Researcher: The target is a GIY-YIG nuclease family protein from Bacteroidota, possibly a single domain of it: MEYKVYILWSALLEKYYVGSTQNLEDRFYRHNAGHEKFTSTGKPWVLVWNAVFRTRAEAVQLENKIKKRGIRRYLQDNGISFGK

The starting nanobody, numbered sequentially along its chain, is: QVQLQESGGGLVQAGGSLRLSCAASGRTDSIYQMGWFRKAPGKEREFVAAIISSDGSTYYADSVKGRFAFSRDNAKNTVYLQMNSLKPEDTAVYYCVAYATVTLTPRQSPTERYWGQGTQVTVSS

This is the structural model for those sequences.
């Protein structure tokens, strides 16, 4: 069983979003289909980055760390330059 | 690695139409979304339209909705932007973009973003 932390970007809103899931393909589809409340206005989303973990606790821990650090800054820390 | 080649730009009178093309080559099977951006003098590059590779769903900036139509030819990895009812404010360099999944490590799969060289669209009044 794999748990993924993922970061999305919306060119329309110029905003990032971070989440975690057991099924990234399904979750990414739902974000772009407008089935997720917090991201429906930013369609379409680009999947900027993801990472895989063995446990939900590890995934949630990283998700929270990214939120506290700031998503853009976290990406820069990891050598990823994306978006504006 | 992905390469993009735009074509179809030109000079057109207001109210006219143009059709932009963008041909993708290279590792195109990893592309999951394509789009168009534009840059007008004195403005930042802005989103115009996107198409999702898996189901062909299209999305548009409010300024072009109802006038522009984004489509694709799956057999050739070519996408098209049909631009109708063109206005002087549509004047810009139009850039094709592709988003592809890249495996950095066994655990991490970031997206790489590829840009075309751009094609000029000029709409005269």
């Amino acid at each position: 069983m794999e748990y993924k932390v993922y970061i999305l970007w919306s060119a329309l809103l110029e905003k990032y979003y971070v989440g975690s899931t057991q099924n990234l393909e399904d979750r990414f589809y739902r974000h772009n289909a407008g089935h997720e409340k917090f991201t429906s206005t930013g369609k379409p989303w680009v999947l900027v980055w993801n990472a895989v973990f063995r446990t939900r606790a590890e995934a949630v821990q990283l998700e929270n760390k990214i939120k506290k650090r700031g998503i853009r800054r976290y990406l820069q820390d990891n050598g990823i330059s994306f978006g504006k | 690695q992905v390469q993009l080649q735009e074509s179809g730009g030109g000079l057109v009178q207001a109210g006219g139409s143009l059709r932009l093309s963008c041909a993708a080559s290279g590792r195109t099977d990893s592309i999951y979304q394509m789009g168009w951006f534009r840059k007008a003098p004195g403005k930042e590059r802005e989103f115009v339209a996107a198409i999702i590779s898996s189901d062909g769903s299209t999305y548009y900036a409010d300024s072009v909705k109802g006038r522009f139509a984004f489509s694709r030819d799956n057999a050739k990895n070519t996408v098209y932007l049909q631009m109708n009812s063109l206005k002087p404010e549509d004047t810009a360099v139009y850039y094709c973009v592709a988003y592809a999944t890249v495996t950095l490590t066994p655990r991490q799969s970031p997206t790489e973003r590829y840009w075309g060289q751009g094609t000029q669209v000029t709409v005269s009044s």

Modeller: All structures and binding outcomes here are predictions, with no measured affinities behind them.

Researcher: What does p.Asp55Gln do in the binder's CDR2?

Modeller: Predicted binding is essentially unchanged, so the baseline stays. Aspartate only grazes target Tyr29, while the longer glutamine rests against it. Other contacts come and go, with binder Gln33 and Ala50 leaving target Pro44.

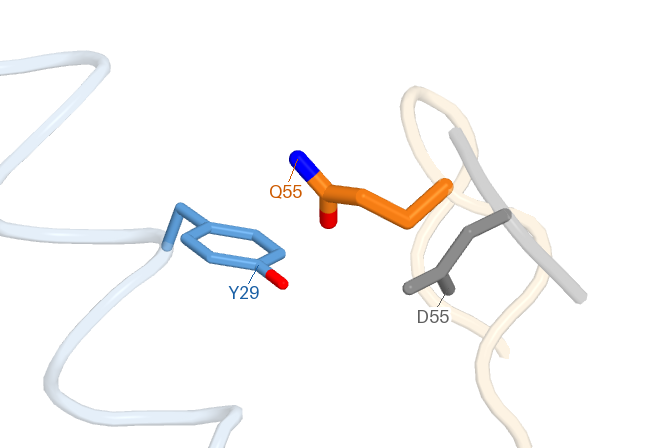
p.Asp55Gln near target Tyr29, with the old side chain gray, the new one orange and target residues blue. Each close-up shows one of several predicted models, with close polar atoms joined by dashes; the text counts only contacts that most of the models share.

Researcher: And p.Tyr59Arg, in the same loop?

Modeller: It is predicted to weaken binding and is dropped. Tyrosine hydrogen-bonds to the backbone of target Asn32 and lies against target Lys43 and Pro44. The arginine variant cannot be placed reliably, so I can only infer that a neutral ring suits this spot better than a flexible, positive chain.

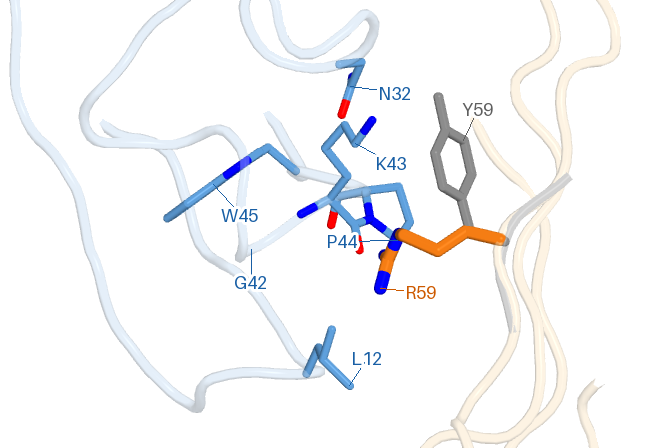
p.Tyr59Arg laid onto the earlier pose, with target Asn32, Lys43 and Pro44.

Researcher: What about p.Thr101Ile in CDR3?

Modeller: It is superior by the score and becomes the baseline. Neither side chain touches the target consistently. Elsewhere, binder Phe47 trades target Pro44 for Leu12, and binder Ile52 meets that proline. The effect may be indirect, through loop shape, but the contacts do not explain it.

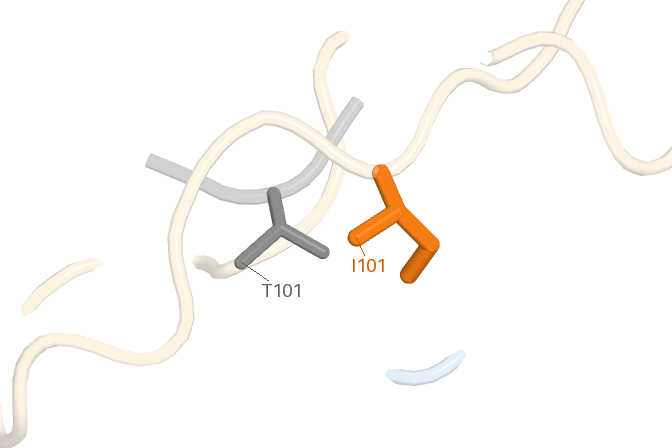
p.Thr101Ile, with no target residue close enough to draw.

Researcher: How does p.Ser109Gly fare, further along CDR3?

Modeller: Predicted binding is weaker, so serine stays. Serine hydrogen-bonds to the backbone of target Val48, whereas glycine pairs its backbone with target Asn50. Binder Pro110 also loses target Leu47 and Val48. Removing the polar side chain may loosen the loop along this target strand.

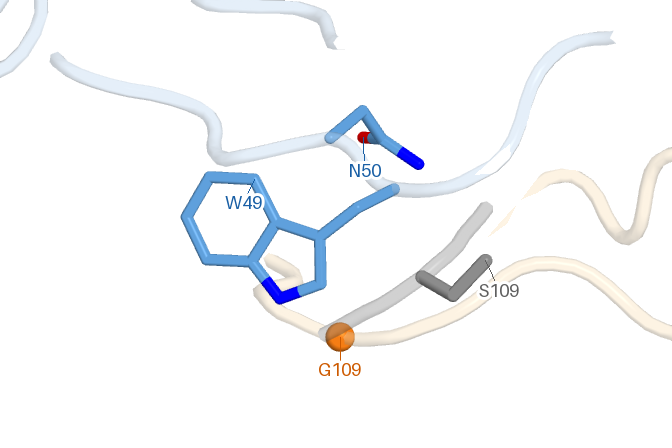
p.Ser109Gly near target Trp49 and Asn50, with the old binder laid onto the new pose.

Researcher: And p.Arg113Met, toward the end of CDR3?

Modeller: That is far inferior by the score and is discarded. Both side chains lie against target Phe82, but the binder sits differently with methionine. A greasy chain alone seems insufficient, so arginine's charged tip probably matters near the target's C-terminus.

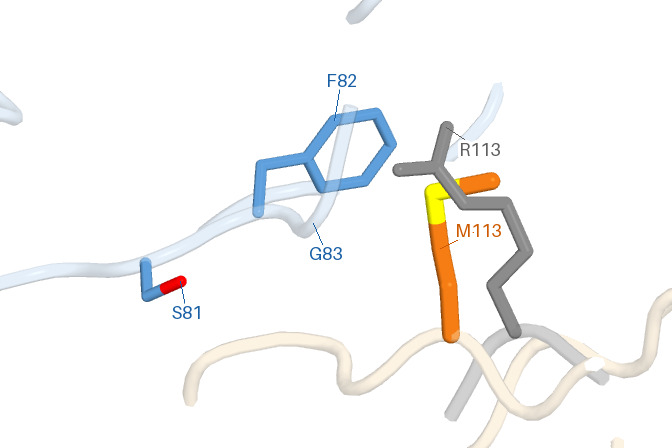
p.Arg113Met beside target Ser81, Phe82 and Gly83.

Researcher: What happens with p.Thr111Val, also in CDR3?

Modeller: It is predicted to weaken binding greatly, and threonine stays. Threonine touches target Val46 and Phe82 and hydrogen-bonds to the backbone of target Leu47. Valine instead touches target Leu47 and Val48, pairing backbones with the latter. The binder moves, and its Gln33 loses target Pro44 and Trp45. Since the side chains are similar in shape, the missing hydroxyl is the likely cause.

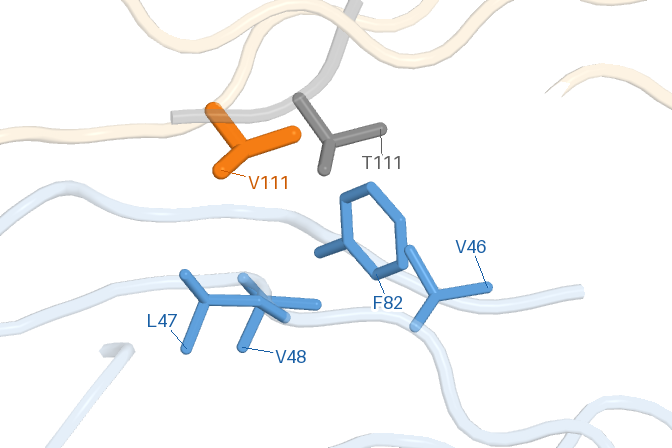
p.Thr111Val among target Val46, Leu47, Val48 and Phe82.

Researcher: And p.Tyr99Met, near the start of that loop?

Modeller: Predicted binding is much weaker, so it is dropped. Tyrosine rests against target Val46 and Phe82, while the methionine variant has no dependable placement. A broad, rigid ring plausibly covers this hydrophobic patch better than a thin chain.

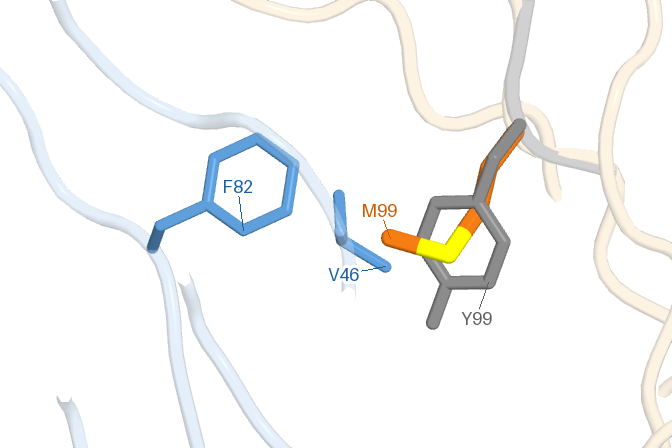
p.Tyr99Met laid onto the earlier pose, with target Val46 and Phe82.

Researcher: What does p.Gln108Phe do in CDR3?

Modeller: It is inferior by the score and is not kept. Glutamine just brushes target Ile80, and phenylalanine settles against target Trp49. However, binder Ser109 loses its bond to target Val48, and binder Pro110 loses target Leu47 and Val48. The ring's contact seems to come at its neighbours' expense.

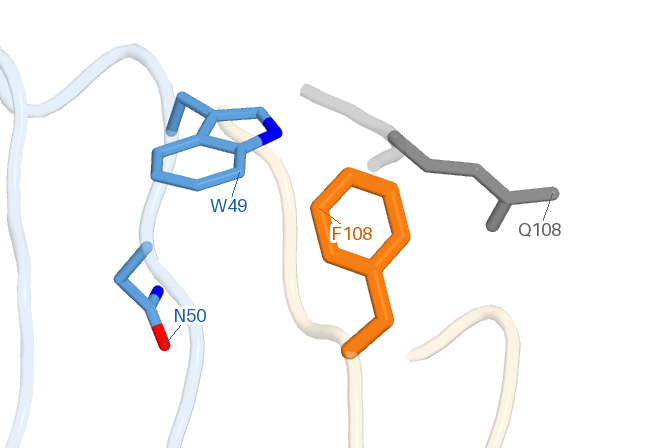
p.Gln108Phe near target Trp49 and Asn50, with the old binder laid onto the new pose.

Researcher: Back at binder position 111, what about p.Thr111Met?

Modeller: Predicted binding is far weaker, and the baseline holds. Threonine's contacts with target Val46, Leu47 and Phe82 give way to an uncertain placement. Methionine is longer and, like valine, lacks the hydroxyl, which suggests the site needs a compact hydrogen-bonding group.

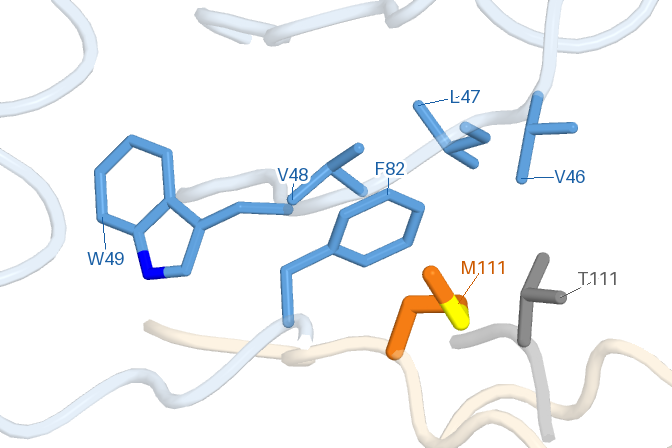
p.Thr111Met with target Val46, Leu47, Val48, Trp49 and Phe82.

Researcher: And next door, p.Pro110Val?

Modeller: It is predicted to strengthen binding greatly and joins Ile101 in the baseline. Proline touches target Leu47, Val48 and Trp49, while valine keeps just the tryptophan. The binder repositions, its Arg107 pairing backbones with target Val52 and its Gln108 meeting target Trp49. Valine favors extended conformations and restores a backbone NH, so it may help CDR3 align with the target strand.

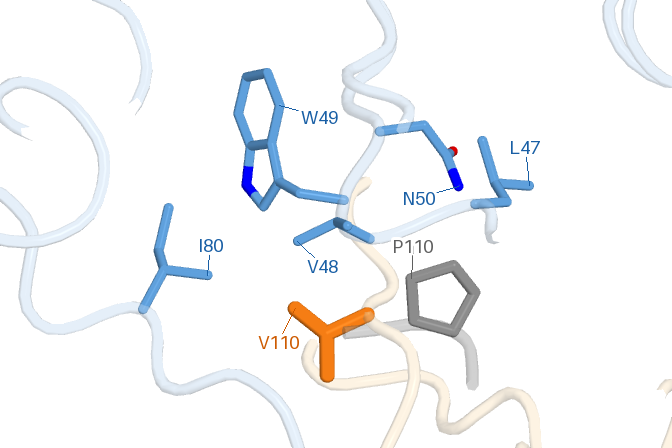
p.Pro110Val with target Leu47, Val48, Trp49, Asn50 and Ile80.

Researcher: How does p.Ser109Leu fare on that baseline?

Modeller: By the score it is far inferior, so serine stays. Both residues hydrogen-bond to target Asn50, leucine only through its backbone. On either side, binder Arg107 and Thr111 lose their backbone bonds to target Val52 and Val48 respectively. A bulky hydrophobic group here may disrupt the strand pairing.

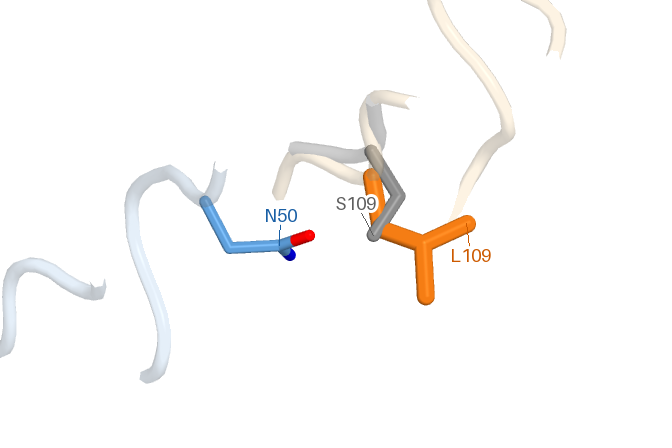
p.Ser109Leu beside target Asn50.

Researcher: And p.Ser109Asp?

Modeller: It is level by the score, and the baseline stands. Aspartate keeps the backbone pairing with target Asn50 but loses serine's additional bond to it. Binder Gln108 now hydrogen-bonds to target Trp49 and touches target Ala51. A short polar replacement appears tolerable.

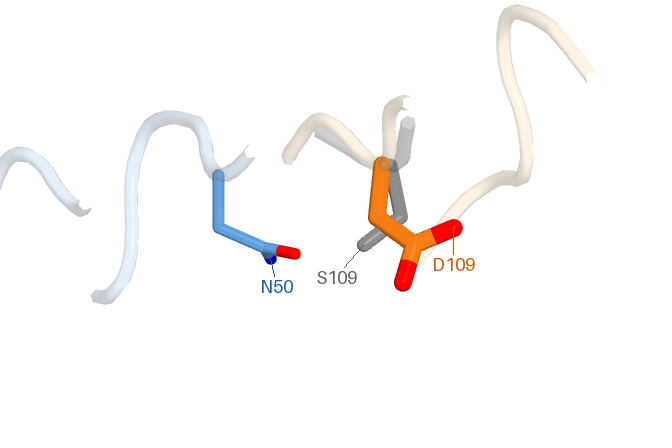
p.Ser109Asp beside target Asn50.

Researcher: What about p.Arg107Lys in CDR3?

Modeller: Predicted binding hardly changes, so arginine remains. Lysine preserves the backbone bond to target Val52 and also leans against it, while binder Thr111 loses target Phe82. Either side chain allows the main-chain pairing, which may explain the tolerance.

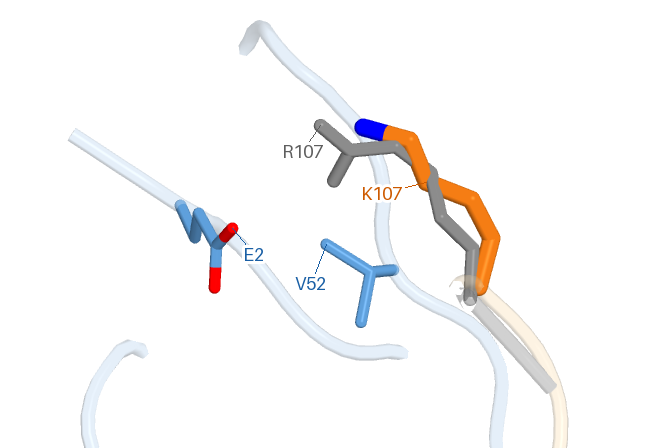
p.Arg107Lys with target Glu2 and Val52.

Researcher: And the same exchange further on, p.Arg113Lys?

Modeller: The score puts it about even, and it is not adopted. Arginine lies against target Phe82 and Gly83. Lysine keeps the phenylalanine contact and hydrogen-bonds to the backbones of target Gly83 and Lys84, while binder Glu44 gains a salt bridge to that lysine. Taken with methionine on the earlier baseline, this suggests a preference for a long, positive side chain.

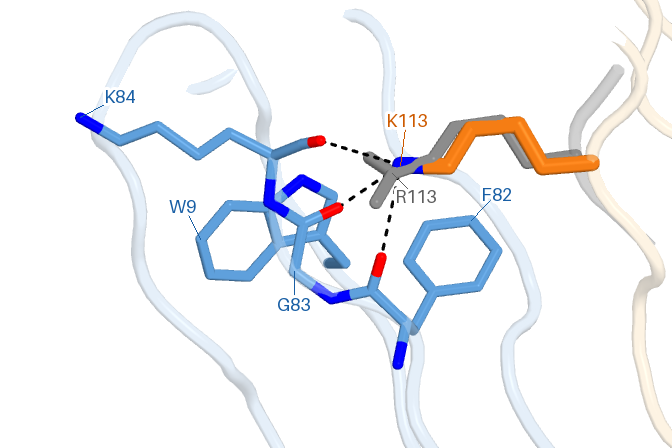
p.Arg113Lys with target Trp9, Phe82, Gly83 and Lys84.

Researcher: What does p.Ile52Gln do in CDR2?

Modeller: Predicted binding is stronger, and the mutation is carried forward. Isoleucine skims target Asn32 and Pro44, and glutamine skims target Phe28 and Asn32. Binder Glu44 gains the salt bridge to target Lys84, binder Phe47 regains target Pro44 as binder Ala50 loses it, and binder Tyr59 leans on target Asn32. A polar group may suit this lightly covered spot, though the contacts do not settle the cause.

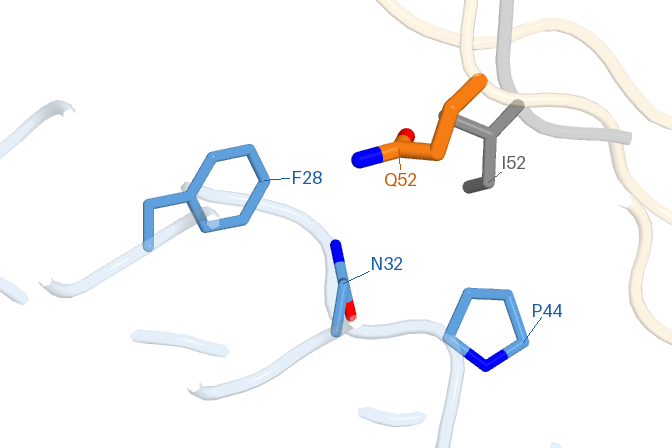
p.Ile52Gln with target Phe28, Asn32 and Pro44.

Researcher: And p.Asp55Ser, nearby?

Modeller: It makes no real difference by the score, so aspartate stays. Its faint contact with target Tyr29 disappears with serine. As glutamine is also neutral here, the position seems to contribute little.

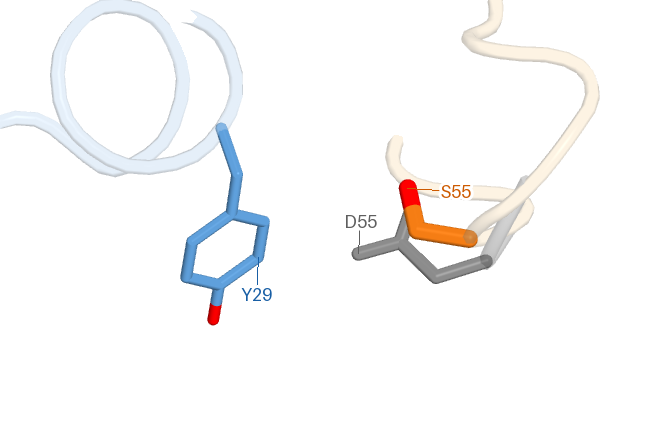
p.Asp55Ser near target Tyr29.

Researcher: What about p.Ser109Asn in CDR3?

Modeller: Predicted binding is comparable, and the baseline is unchanged. Asparagine keeps serine's backbone pairing with target Asn50 and adds a further bond to it, while binder Gln108 switches from resting on target Trp49 to hydrogen-bonding with it. Short and polar again seems sufficient.

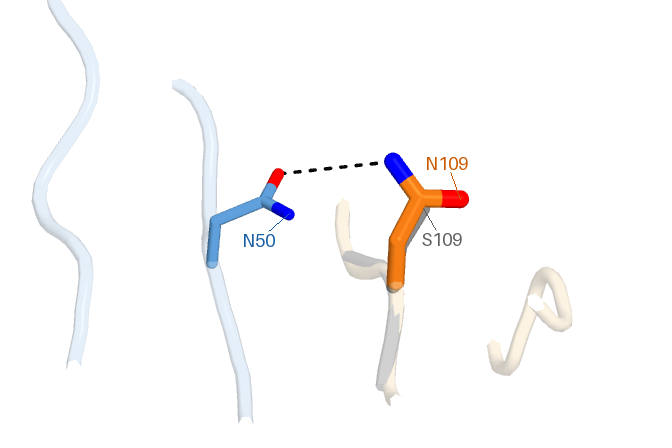
p.Ser109Asn beside target Asn50.

Researcher: Which design comes out best overall?

Modeller: The one carrying p.Ile52Gln/p.Thr101Ile/p.Pro110Val, which has a confidently modelled interface and far stronger predicted binding than the start: QVQLQESGGGLVQAGGSLRLSCAASGRTDSIYQMGWFRKAPGKEREFVAAIQSSDGSTYYADSVKGRFAFSRDNAKNTVYLQMNSLKPEDTAVYYCVAYAIVTLTPRQSVTERYWGQGTQVTVSS

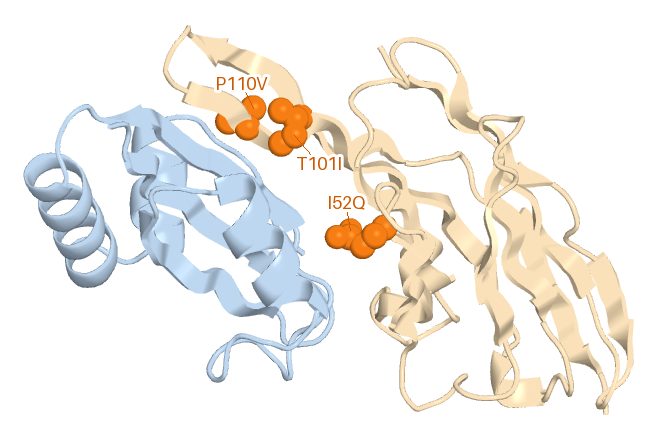
The final complex, with the target pale blue, the binder pale orange and side chains that differ from the start as orange spheres.

Researcher: So what does this target want from a binder?

Modeller: The predictions favor a CDR3 running along the target strand, with binder positions 107, 109 and 111 pairing backbones with target Val52, Asn50 and Val48. On the binder, that goes with arginine or lysine at 107, a short polar residue at 109, valine at 110 against target Trp49 and Ile80, and threonine at 111. Target Phe82 is best met by binder Tyr99 and a long, positive side chain at 113.

Around target Asn32 and Pro44, the predictions favor binder Tyr59. Binder Tyr32 and Gln33 bond to the backbones of target Leu47 and Trp45, and framework Phe37 and Phe47 cover target Ala11, though no round tests these. Binder Gln52 and Ile101 appear to help indirectly, and position 55 is permissive.

The predictions argue against replacing binder Tyr59 or Tyr99 with flexible chains, and against phenylalanine at 108, glycine or leucine at 109, proline at 110, losing the hydroxyl at 111 or losing the charge at 113.